# Fitting a nanobody to an Actinoplanes response regulator

The target was a response regulator from Actinoplanes, possibly a single domain of the full protein. The site combined a helical surface with neighbouring loops and offered both nonpolar and charged side chains.

Target sequence: MADILVAENVLDLQDVLRRLFQRARHEVRVTGNGTDTLEQALEQAPDLLVMNPALPEIDGLEVCRRLRADLRTRDVPILILSVHQYPAEKDAARQAGADEYLGKPFHPAELLSRARVLLARNTG

Starting nanobody: EVQLVESGGGLVQAGGSLRLSCAASGSTSNSLVMRWYRQAPGKQRELVASISIFGELNYVDSVKGRFTISRDNAENTLYLQMNSLKPEDTAVYYCWDLGLSLSSDDYWGQGTQVTVSS

A model of the two together, with the target as the first chain:
């Protein structure tokens, strides 16, 4: 149904995220660092980016800024998944262009629900 | 703080069986992947078995056919059924949880000792 890009460097979690969205009938691409995330998003804009802000190479907030600066990707919904829940970090993510911020650990149903809301923005 | 508590170990003769249990002493809401590891004296901690939220089971070759990992979803308790035990299975057994490993610096429990005598 949708094309979801998952940017997560912890392989166990990357696999869980990929499979959660695949079982929800989405097509999923996975990346493990900011460089590959930027490359894949710019080559084909995903319908949703789910991203660890602490990616190797190019960090996730910088990925957000670059995607917002490019016409091909500036409207891509971005959901940040982070172990940090401090207000300053949530604010920094929002300022970089993220649309949602969800903590780790997370409930799978909550992740899927927030992703569904973000995906629906492009149909209304 | 959430801690993992392993139990069910003991001394058993070769060929015998044991059932290990692991429970969390707190919130258990994020058991996406759970595993058993073991550590023999003087060796590094090694993976034994893994179970995912999707029901997939993985085992190290040396225990396939002898050990069975399972989880009680209602109680969120992890089990390891160990059959046909061998002296080389002697180790401290630890459970592991993906969610705790991501969010806590101290996510290992004390483990439970398994000793298999010949």
């Amino acid at each position: 149904m949708a094309d979801i890009l998952v940017a997560e460097n912890v392989l166990d979690l990357q696999d869980v995220l990929r499979r959660l969205f695949q079982r929800a009938r989405h097509e999923v691409r996975v990346t493990g660092n900011g460089t590959d995330t930027l490359e894949q998003a710019l080559e084909q804009a995903p319908d949703l980016l789910v991203m660890n802000p602490a990616l190797p190479e190019i960090d996730g907030l910088e990925v957000c800024r670059r995607l917002r600066a490019d016409l091909r990707t500036r409207d891509v919904p971005i959901l940040i998944l982070s172990v940090h829940q401090y207000p300053a970090e949530k604010d920094a993510a929002r300022q970089a262009g993220a649309d949602e911020y969800l903590g780790k650990p997370f409930h799978p149903a909550e992740l899927l629900s927030r992703a569904r809301v973000l995906l629906a923005r492009n149909t209304g | 703080e959430v801690q993992l508590v392993e139990s069910g170990g003991g001394l058993v003769q070769a060929g015998g069986s044991l059932r290990l249990s692991c429970a969390a002493s707190g919130s258990t809401s994020n058991s996406l992947v759970m595993r058993w590891y073991r550590q023999a004296p003087g060796k590094q901690r090694e993976l034994v078995a893994s179970i995912s939220i999707f029901g997939e089971l993985n085992y190290v070759d040396s225990v396939k056919g002898r050990f069975t990992i399972s989880r009680d979803n209602a109680e969120n308790t992890l089990y390891l059924q160990m059959n046909s035990l061998k002296p080389e299975d002697t180790a401290v057994y630890y459970c592991w949880d993906l969610g705790l490993s991501l969010s806590s610096d101290d996510y290992w429990g004390q483990g439970t000792q398994v000793t298999v005598s010949s």

Residues are numbered sequentially along each chain, without an antibody numbering scheme. The target's helices contributed Asp12, Leu13, Val16, Arg19, Leu20, Arg23 and Pro108 to the site, and its loops added Val83 and Lys104 through His107.

Every structure and outcome here was computed, and none came from a binding experiment. In each round, a script made substitutions in the current lead, the best design so far, and the variant was compared with that lead.

## The salt bridges and the target's loop

Round 1 made Arg35Tyr in the binder's CDR1 and Glu56Gln in CDR2. Arg35 had formed a salt bridge with the target's Asp12, and Glu56 another with its Arg19. The modelled interaction became far weaker. The variant could not be placed reliably on the target, plausibly because both charge pairs had gone at once.

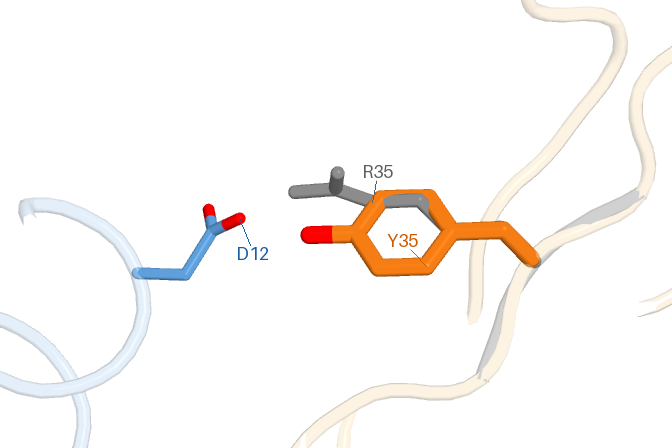
Arg35Tyr overlaid on the earlier pose near target Asp12, with the old side chain gray, the new one orange and the target residue blue. Throughout, dashed lines are the polar contacts of just the one model drawn; the text goes by what most predictions agree on, which may be fewer bonds.

Round 2 combined Asn30Val and Ser31Tyr in CDR1 with Gly99Ser in CDR3. Asn30 had only grazed the target's Phe106 and His107, and the other two had no lasting contacts. The modelled interaction grew stronger, and all three substitutions entered the current lead. Val30 rested against target Phe106 and His107, and Ser99 against Pro105, while Tyr31 found no consistent partner. Better coverage of this loop probably outweighed the loss of binder Leu32's contact with target Val16 and binder Leu102's with target Val10.

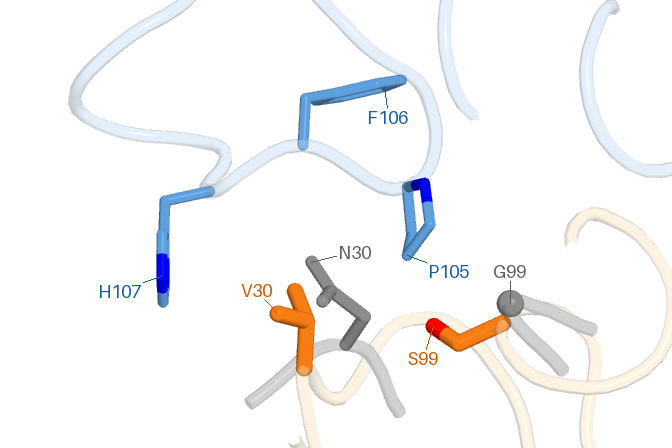
Asn30Val and Gly99Ser beside target Pro105, Phe106 and His107.

Round 3 tried Val30Ile and Arg35Lys, changing the valine on target Phe106 and His107 and the arginine paired with target Asp12. The result was a much weaker modelled interaction. Lys35 kept the salt bridge and binder Leu98 gained contact with target Leu13, but Ile30 lost its hold on the loop. Isoleucine may have fitted poorly, or lysine may have been an inferior partner for the aspartate.

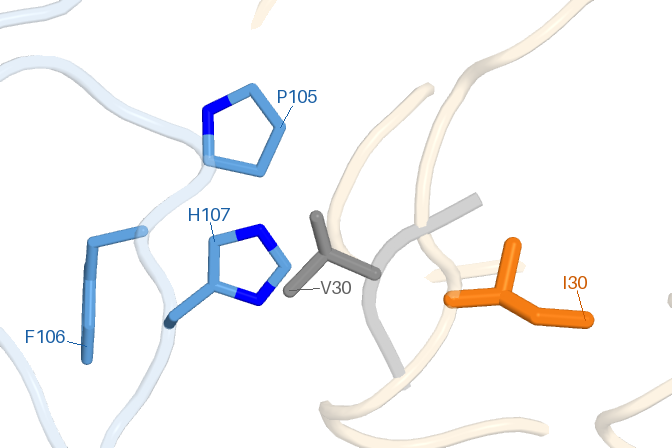
Val30Ile beside target Pro105, Phe106 and His107.

## CDR2 and the target's Arg19

Round 4 brought Ser52Arg, Phe54Tyr and Trp96Phe. In CDR2, Ser52 had brushed target Arg19, and Phe54 had lain across Arg19, Leu20 and Arg23. CDR3's Trp96 had rested on target Asp12. The modelled interaction weakened sharply, leaving no dependable pose. An arginine so near the target's Arg19 could have been repelled, though the two aromatic swaps may also have mattered.

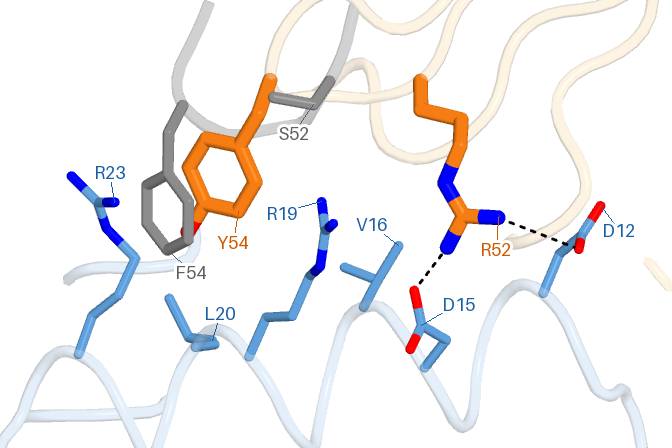
Phe54Tyr and Ser52Arg with target residues including Val16, Arg19, Leu20 and Arg23.

Round 5 made one substitution, Glu56Asp, shortening the acid paired with target Arg19. This strengthened the modelled interaction, and Asp56 joined the current lead. The salt bridge survived, and binder Phe54 now also reached target Val16. With one methylene fewer, aspartate may have held the same charge pair with less flexibility and let CDR2 settle more snugly against the helix.

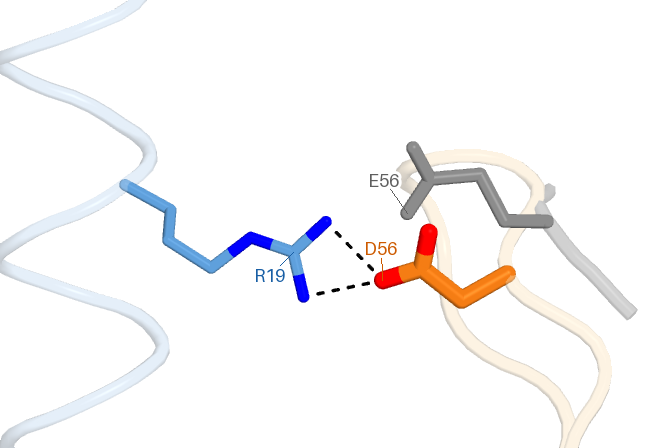
Glu56Asp beside target Arg19.

## The rim at the target's Pro105 and His107

In round 6, Val30Leu and Ser99Arg enlarged two binder residues that touched target Pro105, with Val30 also on His107. The modelled interaction came out far weaker. Leu30 kept only the His107 contact, while Arg99 still met Pro105. The rim may have had little room for longer side chains.

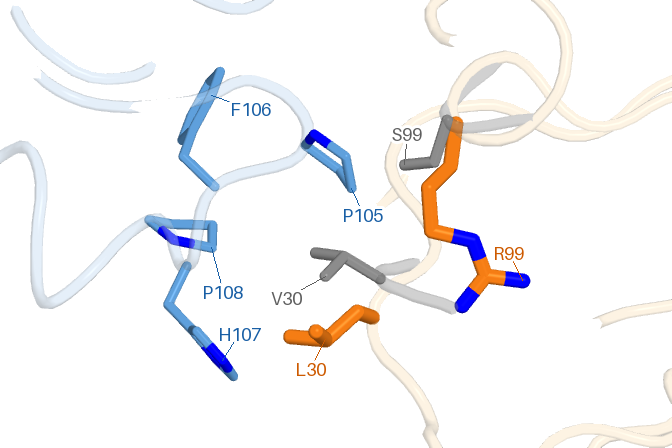
Val30Leu and Ser99Arg along target Pro105 through Pro108.

Round 7 restored two starting residues through Val30Asn and Asp56Glu. The valine had sat against target Pro105 and His107, and the aspartate had paired with Arg19. Together the reversions made the modelled interaction much weaker, and no trustworthy pose emerged. This agreed with the preference for aspartate in round 5, and losing a nonpolar side chain at the rim may have added to the cost.

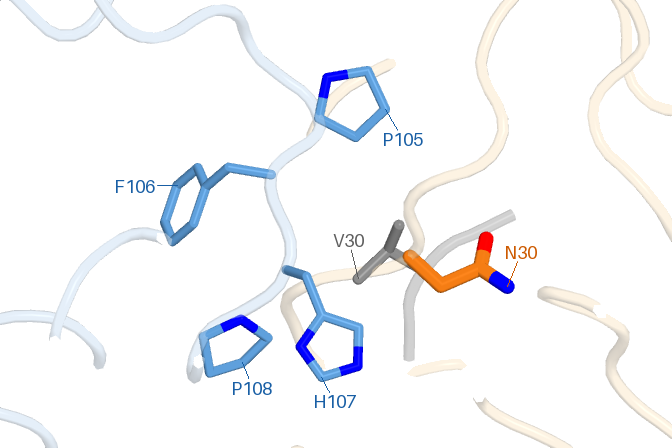
Val30Asn along target Pro105 through Pro108.

## The helical face and its edges

Round 8 introduced Ile53Arg, Phe54Ser and Leu102Glu. On the target, Ile53 had lightly touched Leu20 and Pro108, Phe54 had covered Val16, Arg19, Leu20 and Arg23, and CDR3's Leu102 had met Leu13. A far weaker modelled interaction followed, with the binder's placement uncertain. Trading three hydrophobic side chains for polar or charged ones probably removed much of the surface that matched the helix.

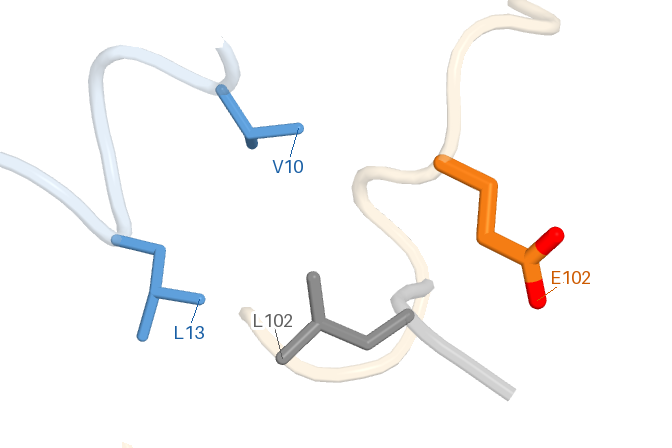
Leu102Glu overlaid on the earlier pose near target Val10 and Leu13.

Round 9 paired Phe54Tyr, at the ring covering the target helix, with Ser103Trp, at a CDR3 residue that skimmed target Pro105. The modelled interaction weakened greatly. Yet Tyr54 kept the ring's contacts and added a hydrogen bond to the backbone of target Val16, and Trp103 leaned on Pro105. The contacts did not explain the loss, although burying a hydroxyl can cost more than a hydrogen bond repays.

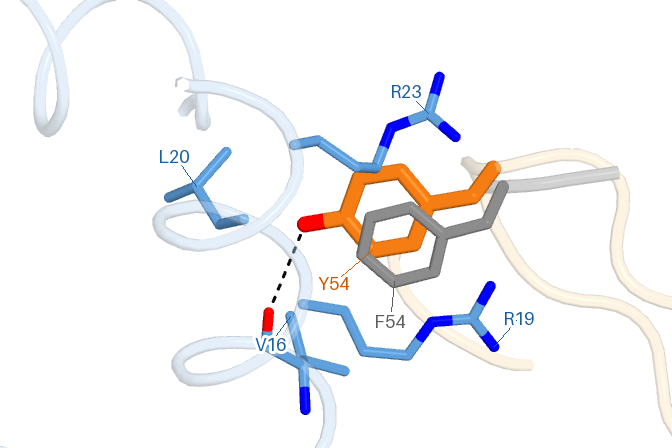
Phe54Tyr among target Val16, Arg19, Leu20 and Arg23.

Round 10 tested Val30Asn with Ser99Pro. Both old residues had touched target Pro105, and the valine had also reached His107. The modelled interaction was much weaker. Asn30 lay against target Phe106 and His107 and hydrogen-bonded to the Phe106 backbone, Pro99 stayed on Pro105, and binder Leu102 picked up target Val10. Those contacts gave no clear cause, but proline may have strained CDR3, or the amide may have been costly to strip of water.

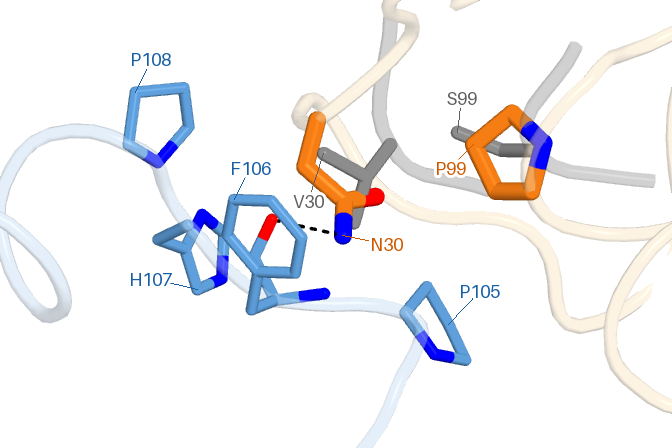
Val30Asn and Ser99Pro along target Pro105 through Pro108.

Phe54Leu and Asp56Val came together in round 11, replacing the ring on the target helix and the acid paired with target Arg19. The modelled interaction turned far weaker, and the complex had no well-defined arrangement. Valine cannot form a salt bridge and leucine lacks a broad, flat face, so either could have loosened CDR2.

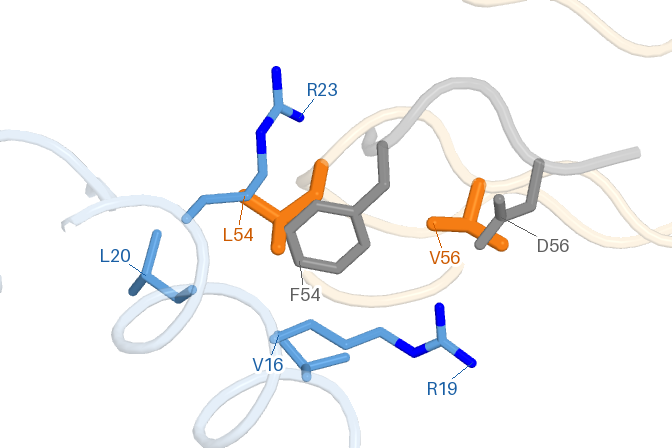
Phe54Leu and Asp56Val with target Val16, Arg19, Leu20 and Arg23.

Round 12 made Leu32Val, Ile53Leu and Phe54Tyr. Leu32 had rested on target Pro108, Ile53 had grazed Leu20 and Pro108, and Phe54 had spanned the helix from Val16 to Arg23. Although each swap was conservative, the modelled interaction became much weaker. There was no reliable pose to inspect, but a shorter reach at position 32 and the added hydroxyl at 54 were plausible causes.

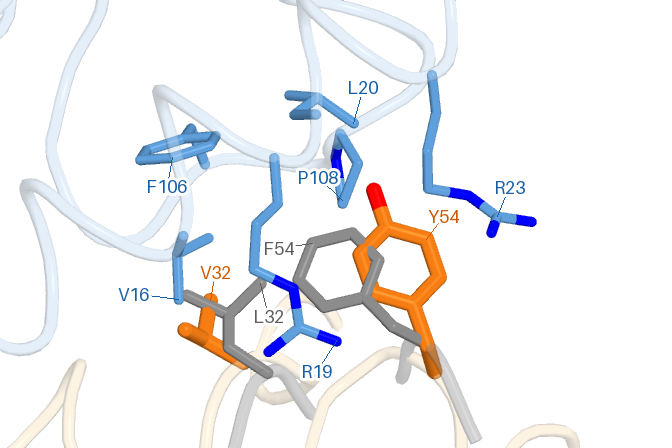
Phe54Tyr and Leu32Val with target Val16, Arg19, Leu20, Arg23, Phe106 and Pro108.

In round 13, Phe54Gln replaced the same helix-covering ring, and Leu102Tyr replaced the leucine on target Leu13. This left the modelled interaction far weaker and the pose unresolved. A flexible amide probably made a poor stand-in for phenylalanine, though the tyrosine's effect could not be separated out.

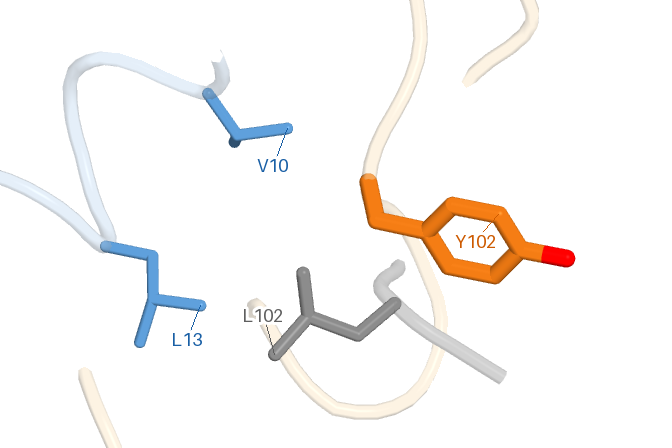
Leu102Tyr overlaid on the earlier pose near target Val10 and Leu13.

## Between the target's Val16 and Pro108

Round 14 combined Leu32Tyr and Ile53Met. Leu32 had contacted target Pro108, while Ile53 had only just reached Leu20 and Pro108. The modelled interaction got stronger, and both substitutions were carried into the current lead. Tyr32 lay against target Val16, Pro105, Phe106 and Pro108 and hydrogen-bonded to the Phe106 backbone. Met53 settled on Pro108, and binder Leu102 gained contact with target Pro105. The tyrosine seemed to bridge helix and loop, but the gain belonged to the pair of substitutions.

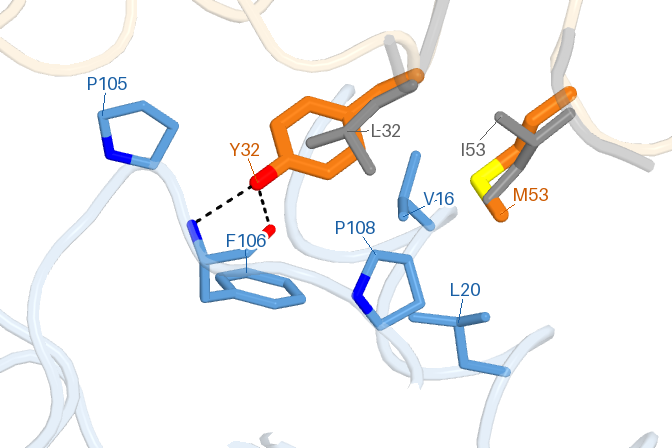
Leu32Tyr and Ile53Met among target Val16, Leu20, Pro105, Phe106 and Pro108.

Round 15 tried Val33Pro, Phe54Arg and Leu102Trp. Val33 had brushed target Val16, Phe54 had covered its helical patch, and Leu102 had touched target Leu13, Lys104 and Pro105. The modelled interaction weakened markedly, with no credible placement. Arg54 might have been repelled by the target's arginines, while proline could have distorted CDR1 and tryptophan crowded CDR3.

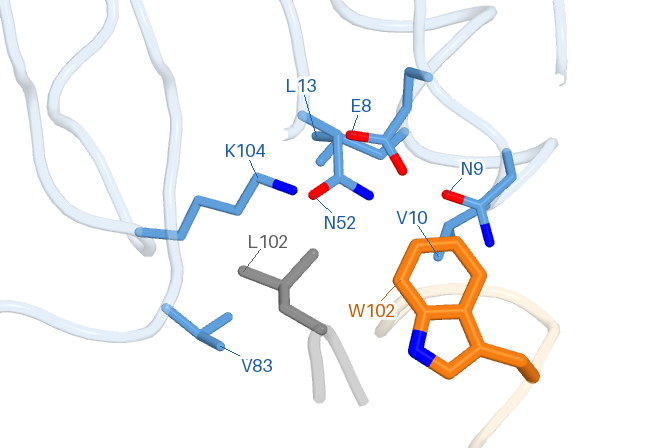
Leu102Trp overlaid on the earlier pose among target residues including Val10, Leu13, Val83 and Lys104.

Round 16 made Tyr32Phe, Asp56Glu and Ser99Ala. Tyr32 had bridged the target's helix and loop, Asp56 had paired with its Arg19, and Ser99 had by then only skimmed its Pro105. The outcome was a far weaker modelled interaction. Phe32 kept the packing without the hydrogen bond, Glu56 paired with both target Arg19 and Arg23, and Ala99 rested on Pro105. Binder Phe54 lost target Val16, and binder Leu102 lost target Lys104 and Pro105. The added salt bridge apparently could not offset these losses.

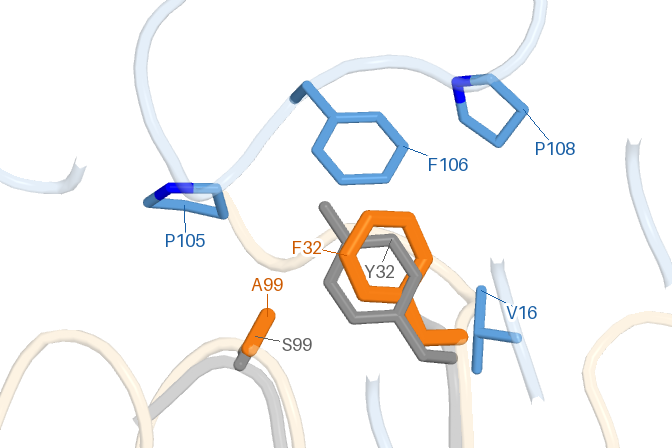
Tyr32Phe and Ser99Ala with target Val16, Pro105, Phe106 and Pro108.

Round 17 changed only the methionine on target Pro108, through Met53Glu. That alone made the modelled interaction much weaker. Glu53 met target Val16 and formed a salt bridge with Arg19, and the binder shifted. Its Tyr32 lost target Val16, Pro105 and the hydrogen bond to Phe106, while its Tyr31 took over that bond and touched target Leu13 and Pro105. The new charge pair may have pulled the nanobody into a poorer fit.

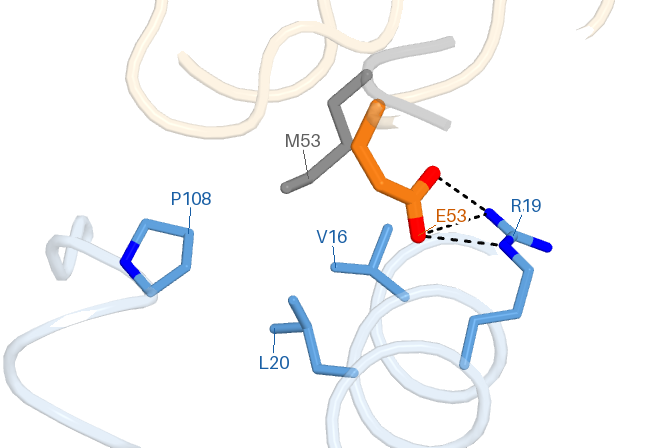
Met53Glu among target Val16, Arg19, Leu20 and Pro108.

Round 18 brought Val30Leu, Asp56His and Ser99Gly. Val30 had rested on target Pro105, Ser99 had grazed it, and Asp56 had paired with target Arg19. The modelled interaction grew far weaker. Leu30 touched target Pro105 and His107 and Gly99 still grazed Pro105, but His56 hardly reached Arg19. Binder Phe54 again lost target Val16, and Leu102 lost target Lys104 and Pro105. The missing salt bridge and looser packing were likely contributors.

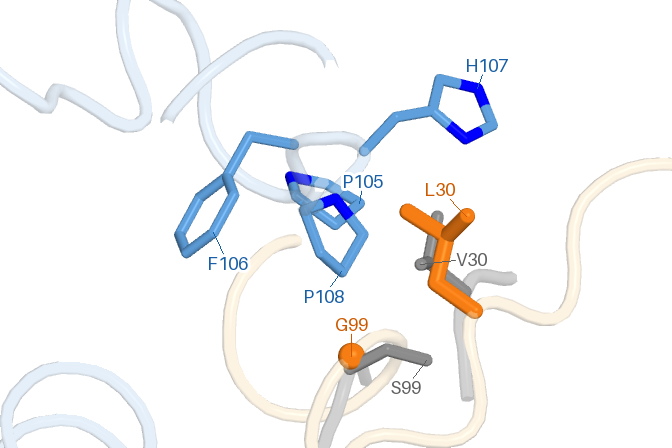
Val30Leu and Ser99Gly along target Pro105 through Pro108.

## The whole interface

The best design was the lead from round 14, carrying Asn30Val, Ser31Tyr, Leu32Tyr, Ile53Met, Glu56Asp and Gly99Ser. Its modelled interaction was far stronger than the starting nanobody's, and its interface was predicted with confidence.

Final nanobody: EVQLVESGGGLVQAGGSLRLSCAASGSTSVYYVMRWYRQAPGKQRELVASISMFGDLNYVDSVKGRFTISRDNAENTLYLQMNSLKPEDTAVYYCWDLSLSLSSDDYWGQGTQVTVSS

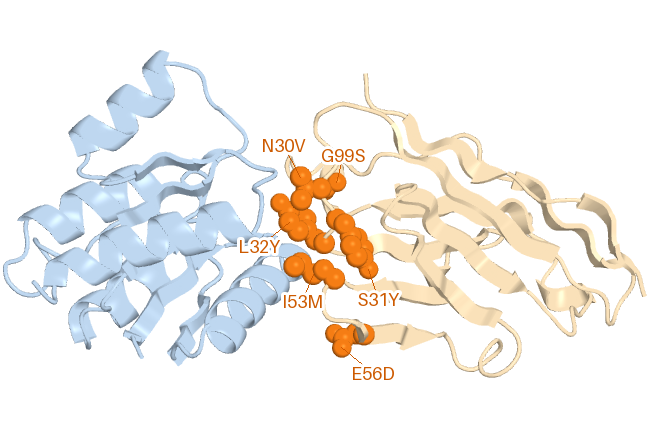
The final complex, with the target pale blue, the binder pale orange and side chains that differ from the start as orange spheres.

Along the helical face, the predictions favored hydrophobic packing flanked by two salt bridges: binder Arg35 with target Asp12, and binder Asp56 with target Arg19. Aspartate over glutamate at 56 was the only gain traced to a single substitution. Binder Phe54 covered target Val16, Arg19, Leu20 and Arg23, while Leu98 rested on target Asp12 and Leu102 spanned target Leu13, Lys104 and Pro105. Toward the loop, the favored binder had a compact valine at 30, an uncharged methionine at 53 against target Pro108, and a tyrosine at 32 that both packed and hydrogen-bonded to the backbone of target Phe106.

The predictions argued most directly against glutamate at binder position 53. They also disfavored every variant that replaced Val30, Arg35, Phe54, Asp56, Ser99 or Leu102, although those substitutions always came with others. Extra hydrogen bonds or salt bridges were no guarantee of stronger predicted binding, especially when they came at the expense of packing across the helix and loop.